Researcher: The binder covers a patch of helices, loops and a short strand on superoxide dismutase from Halomonas.

Target: MTLMAFELPALPYDRNALEPHLSAEALNHHYGRIHRSHVTALNALVEGTALRGKSLEEILNVSFGRTFAQAAEVWNHAFYWHCLTPKGDGEPTGALADALNRAFGDISTFQQAFHVSAMNNESAGWTWLLRSGNDSVEILNTGHGDTPIAHGRVPLLAFDVHEHAYAVDYGDSRRCYLESLWKVINWDFIAQSFTTP

Starting 91-residue minibinder: MNVFFNFEDDFQYQIEKFEKFRNRPPPTEKDDYEALQFYLHMLRRLSGSLLLLIEYPDDPHVEEQIRQVIKFYKAVAEEVKRLIKRIKRRR

Computed backbone of the complex, before any changes:
Amino acid sequence: MTLMAFELPALPYDRNALEPHLSAEALNHHYGRIHRSHVTALNALVEGTALRGKSLEEILNVSFGRTFAQAAEVWNHAFYWHCLTPKGDGEPTGALADALNRAFGDISTFQQAFHVSAMNNESAGWTWLLRSGNDSVEILNTGHGDTPIAHGRVPLLAFDVHEHAYAVDYGDSRRCYLESLWKVINWDFIAQSFTTP
Amino acid sequence: MNVFFNFEDDFQYQIEKFEKFRNRPPPTEKDDYEALQFYLHMLRRLSGSLLLLIEYPDDPHVEEQIRQVIKFYKAVAEEVKRLIKRIKRRR
């Protein structure tokens, strides 16, 4: 087969590995149904078109509307799972920690600024930590079906703030979800993303 | 079969959604730079769309979609010019 359909990537951990912060039921829904539905929709949209066989990034660079939105959601969800880990008791170190301290003063102030930005994301969408230049960071919100890589930006951390991300475990409390999510952050992945050229 | 589905409607909707969000008065300098970056990357995506379309000269929809891409490229370029003038006045 010279052209391959997109596949749902394997989770980096078992579906129950993020408990008690994200339940297996939440992951079965968010990964097993929501992320999968975006993959299925993207495959259907590109089948029989010039986009078949192009990467997600290639599609994001040439498309608009529903195809762009599905490609963005597929990419964002894949990135999101790598932002999380069952070994989430760590904290930022090295160059990442230095950049966070320069931008926000300390990690607690960064987390508070990120929380405020995520709560202020008025529609469904994503809140991002982005690399800015080689040694800086900043926070950005995007709506549903948008992604910073389509805008020449380099993501380091993504929080999914769609209701589908938190409703199973937290009901209508985005706040409780966001507070819990910090317990499962993959700081090593973020640091690697920060130093990758 | 089209190279793109519903290109004109999807592009116009995306522009209208962005402009509705960014027309909160008055825009700050940060808002102007974010809008400029958004529109500059839309120009890059429109150029990518055009390059893809010319690879399929036998597709019966290609001529119409090329016309749509050029039309929207011109419109976005005018917004970029307007934003650049606005940003320069702030300095």

How do we judge replacements?

Modeller: Each mutant is compared with the parent, the best design so far. Structures and outcomes alike are computed, not measured.

Researcher: Take R44L with L46Y, in binder helix 2. R44 hydrogen-bonds to target N61, and L46 rests against target F64.

Modeller: The mutant is predicted to bind far worse, and its placement is uncertain. Leucine cannot make that bond and tyrosine may crowd F64, but either could be responsible.

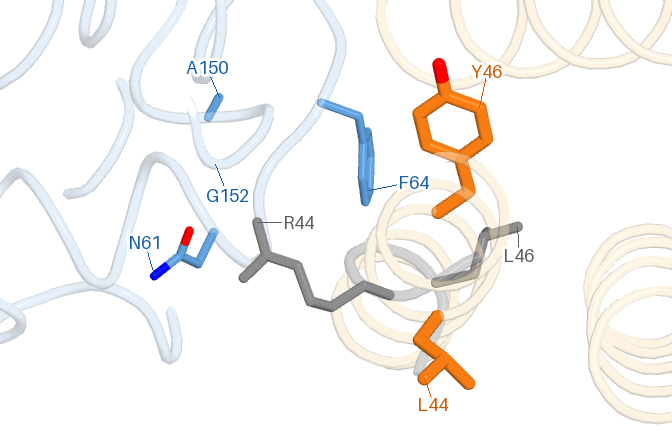
R44L and L46Y near target N61 and F64, with old side chains gray, new ones orange and target residues blue. In every panel, a dashed line is a polar contact in that particular model; only those that persist from model to model count as bonds in the text.

Researcher: What about F7S, in helix 1? F7 also contacts target F64.

Modeller: It is predicted to be strongly deleterious, leaving no reliable pose. Small, polar serine probably cannot cover F64 as a ring does.

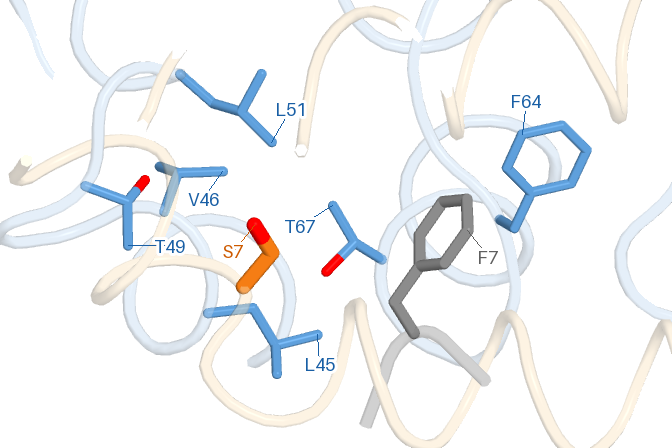
F7S, overlaid on the parent's pose, near target F64 and T67.

Researcher: And M1L? The binder's first residue lies against target T49.

Modeller: Binding is predicted to be worse, with no dependable pose. Flexible methionine may fit this loop better than branched leucine.

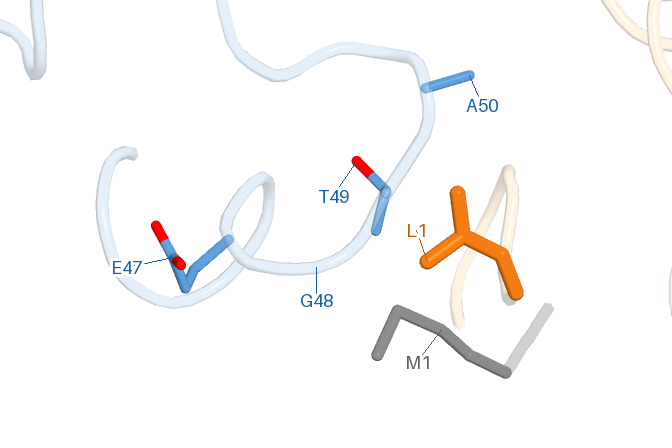
M1L beside target T49 and A50.

Researcher: Consider D10Y with R44M. Binder D10 touches target F64 and G65, while R44 bonds to N61.

Modeller: Together they are predicted to destabilize the complex greatly, and the new contacts are unclear. Both remove charged groups, and R44 is again replaced alongside another residue, so neither effect is isolated.

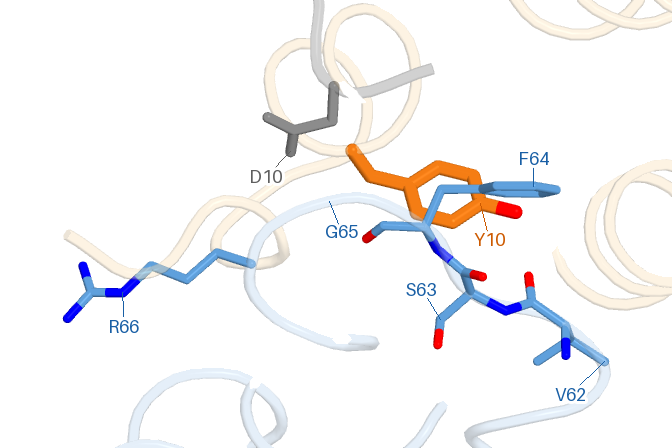
D10Y, overlaid on the parent's pose, near target F64, G65 and R66.

Researcher: Then F4Y, in the binder's opening loop, where F4 only grazes target V62 and S63?

Modeller: This is predicted to be deleterious, with an unsettled pose. So light a contact does not explain the loss.

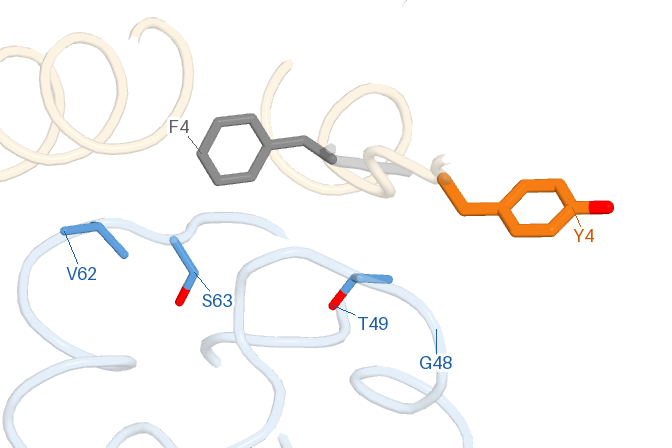
F4Y, overlaid on the parent's pose, near target V62 and S63.

Researcher: How does L52I fare? L52, in helix 2, meets target A50.

Modeller: It is predicted to bind worse and cannot be placed reliably. Isoleucine branches nearer the backbone, which may suit the helix or the contact less well.

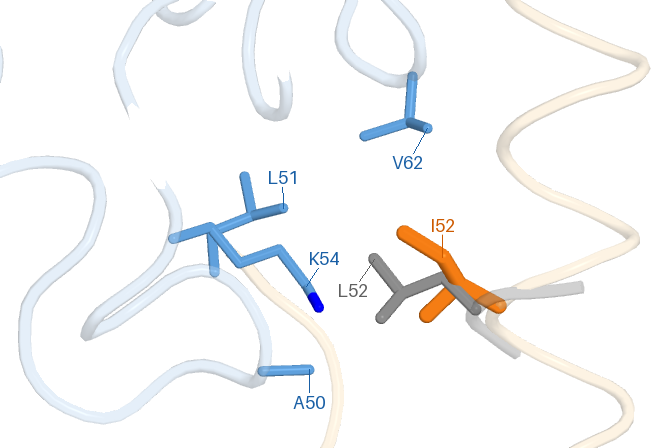
L52I near target A50 and V62.

Researcher: H41S is in helix 2 too. H41 lies against target H151 and G152 and bonds to the H151 backbone.

Modeller: The replacement is predicted to be beneficial, so this mutant becomes the parent. S41 hydrogen-bonds to H151 and the backbone of target A150, while binder Q14 gains a bond to the target G65 backbone. A smaller polar side chain may let the helix settle closer.

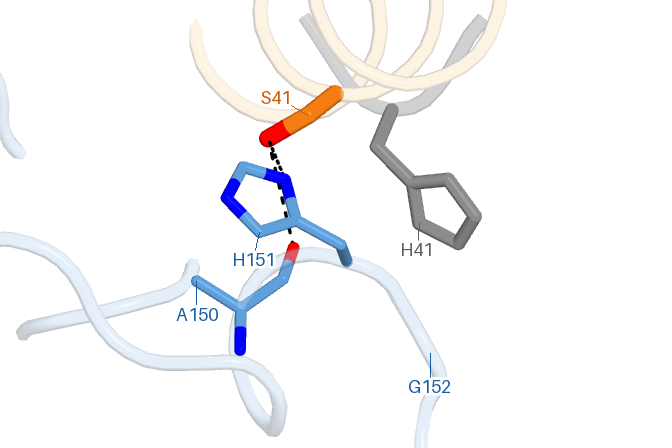
H41S beside target A150, H151 and G152.

Researcher: What of F11R? F11, in helix 1, sits against target F64.

Modeller: Far worse binding is predicted, and no clear pose emerges. This parent may depend on F11's ring to help enclose F64.

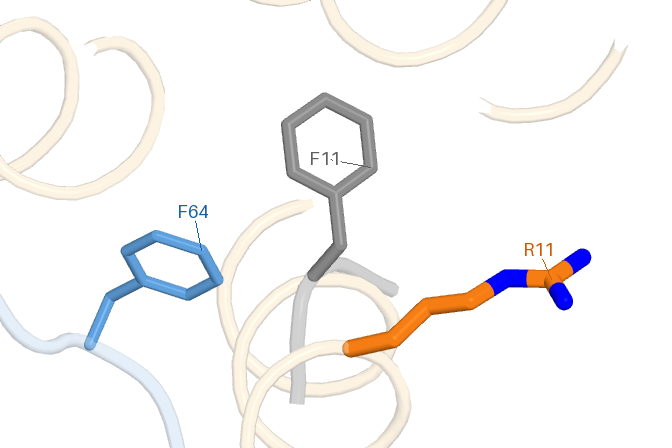
F11R, overlaid on the parent's pose, beside target F64.

Researcher: One turn along is Q14F. Q14 touches target F64 and has that G65 bond.

Modeller: It is predicted to stabilize the complex and is carried forward. F14 contacts F64, as does binder S49 now, and binder L52 shifts from target A50 to V62. Aromatic packing plausibly outweighs the lost hydrogen bonds, including that from S41 to A150.

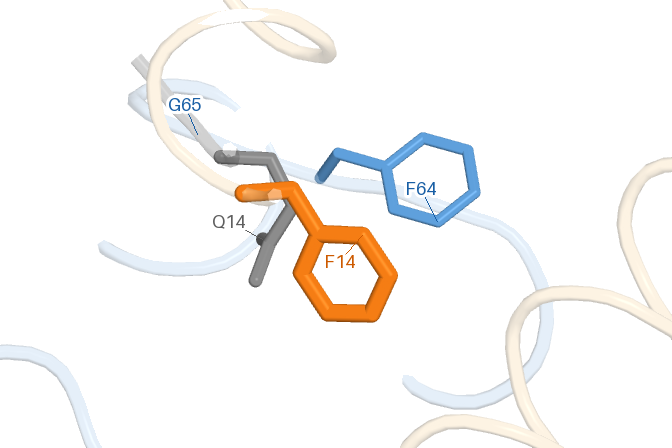
Q14F beside target F64 and G65.

Researcher: Now Q37F with R45Q, in helix 2. Q37 just brushes target R153, while R45 contacts N61 and F68 and bonds to the S63 backbone.

Modeller: The pair is predicted to bind better, and both are kept. F37 lies against target L140 and H151. Q45 meets F64 and F68 and bonds to the G65 backbone. Binder F4 also gains S63 and F64, though L46 leaves F64. Added nonpolar contact may help, but the credit cannot be divided.

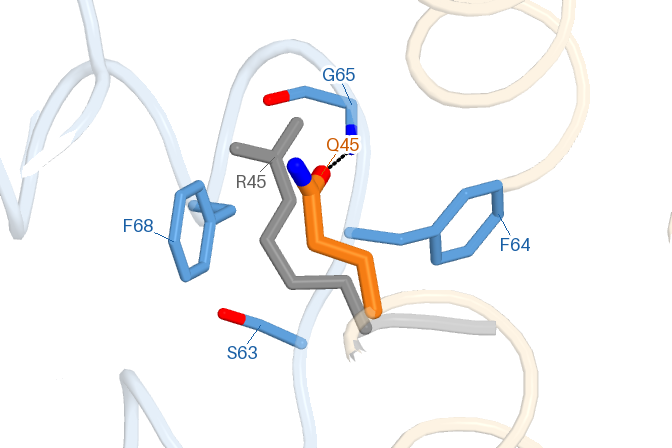
R45Q near target F64, G65 and F68, with the parent overlaid on the mutant's pose.

Researcher: Suppose we combine F14L and Q45G. Both binder residues currently touch target F64 and G65, and Q45 also reaches F68.

Modeller: That is predicted to destabilize the complex. L14 retains only F64, and G45 makes just fleeting contact. Both replacements remove material around F64, and glycine may also loosen the helix.

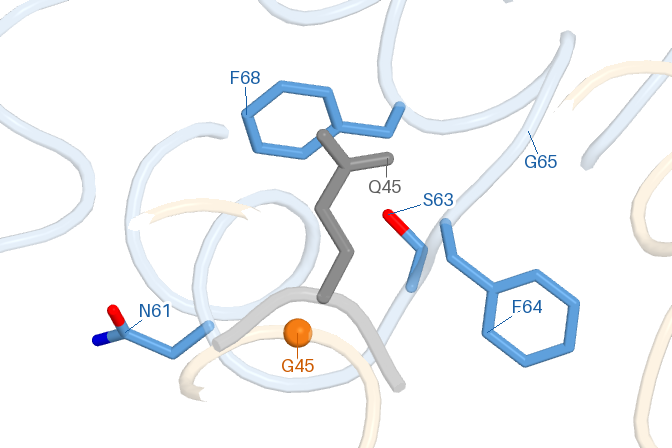
Q45G near target F64, G65 and F68.

Researcher: And E34D with V69L? E34, in helix 2, bonds to the backbone of target N141. V69, in helix 3, has no lasting target contact.

Modeller: These are predicted to be beneficial and pass into the parent. D34 preserves the bond, L69 reaches target F64, and binder S49 bonds to the backbone from V62 to F64. Leucine's extra reach is a plausible reason, though D34 may contribute.

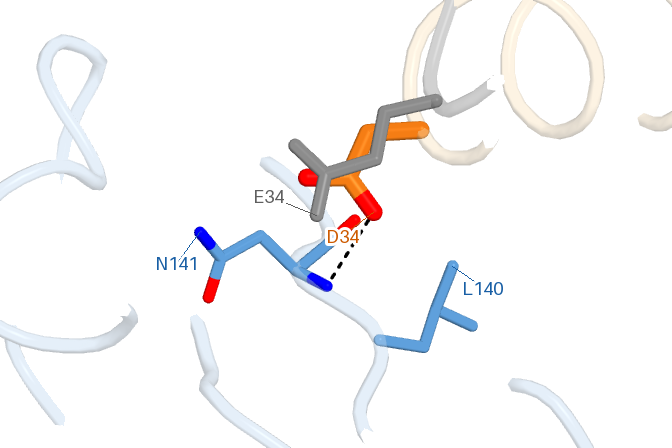
E34D beside target L140 and N141.

Researcher: What about F5R with F11K? Binder F5 leans on target L45, and F11 on F64.

Modeller: The combination is predicted to be neutral, so the parent stays. R5 bonds to the backbones of target A44 and E47, while binder F4 loses contacts. K11 still touches F64, presumably through its carbon chain. Unlike F11R earlier, a positive charge is tolerated here, perhaps because F14 and L69 now cover F64 or because R5 compensates.

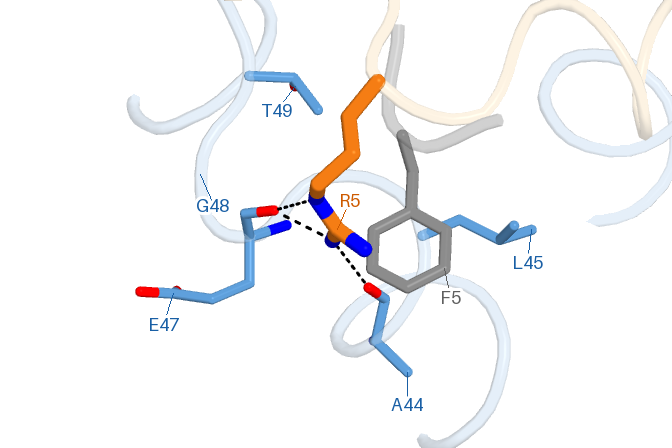
F5R near target A44, L45 and E47.

Researcher: Take K17Q with F37D. K17, in helix 1, bonds to the backbone of target H144, and F37 covers L140, T142 and H151.

Modeller: This mutant is predicted to bind worse. Q17 makes no steady contact. D37 keeps L140 and forms a salt bridge with target R153, but binder D34 loses N141. The bridge apparently cannot repay the combined losses.

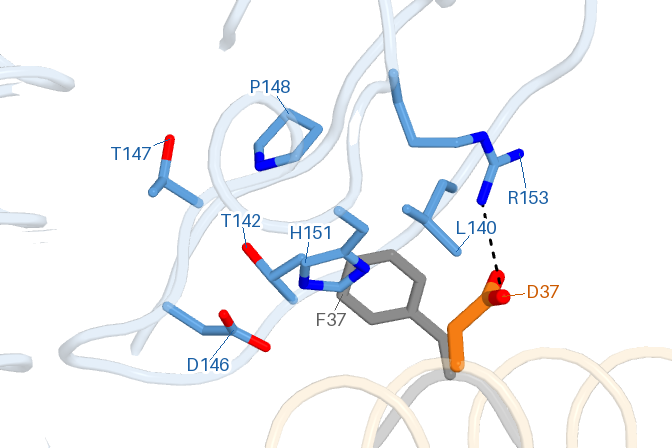
F37D near target L140, T142, H151 and R153.

Researcher: And F7L with K17R? Binder F7 contacts target F64, and K17 has its H144 bond.

Modeller: They are predicted to be deleterious. Both contacts survive, but binder M1 leaves target T49, and N2 and V3 lose their backbone bonds to A50. A smaller residue 7 might unsettle that opening loop, though R17 cannot be ruled out.

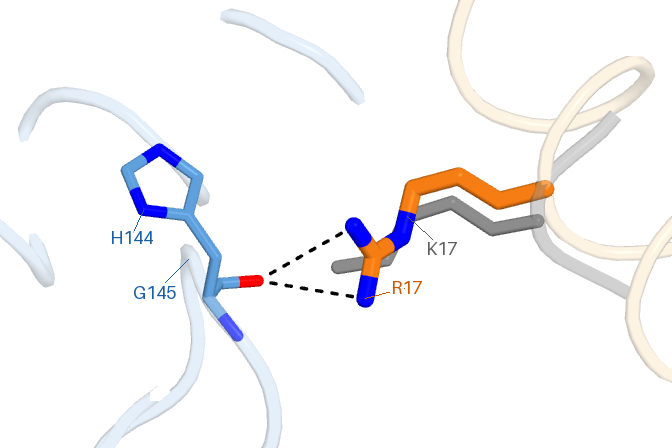
K17R beside target H144 and G145.

Researcher: Which design is best overall?

Modeller: The one carrying Q14F, E34D, Q37F, H41S, R45Q and V69L. It is predicted to bind far better than the start, with a confidently modelled interface.

Final sequence: MNVFFNFEDDFQYFIEKFEKFRNRPPPTEKDDYDALFFYLSMLRQLSGSLLLLIEYPDDPHVEEQIRQLIKFYKAVAEEVKRLIKRIKRRR

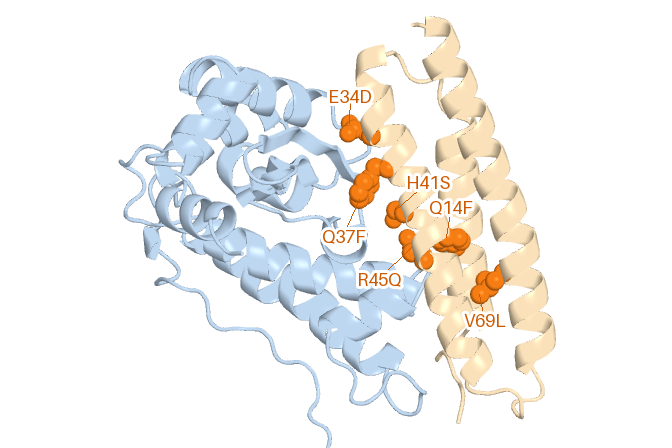
The final complex, with the target pale blue, the binder pale orange and changed side chains as orange spheres.

Researcher: So what does this target want?

Modeller: The predictions favor enclosing target F64 with aromatic or nonpolar side chains: binder F4, F7, F14 and L69, plus F11, which may be more flexible in its requirements once the others are present. Beside them, Q45 and S49 bond to exposed target backbone.

Around target L140 and H151, they favor a ring at binder 37 and a small polar residue at 41. D34, K17 and R44 supply hydrogen bonds to target N141, H144 and N61, although their support comes only from paired replacements.

The predictions argue against serine at binder 7, and against even conservative swaps at 1, 4 and 52. More tentatively, they disfavor shrinking 14 and 45 together or trading the ring at 37 for a salt bridge.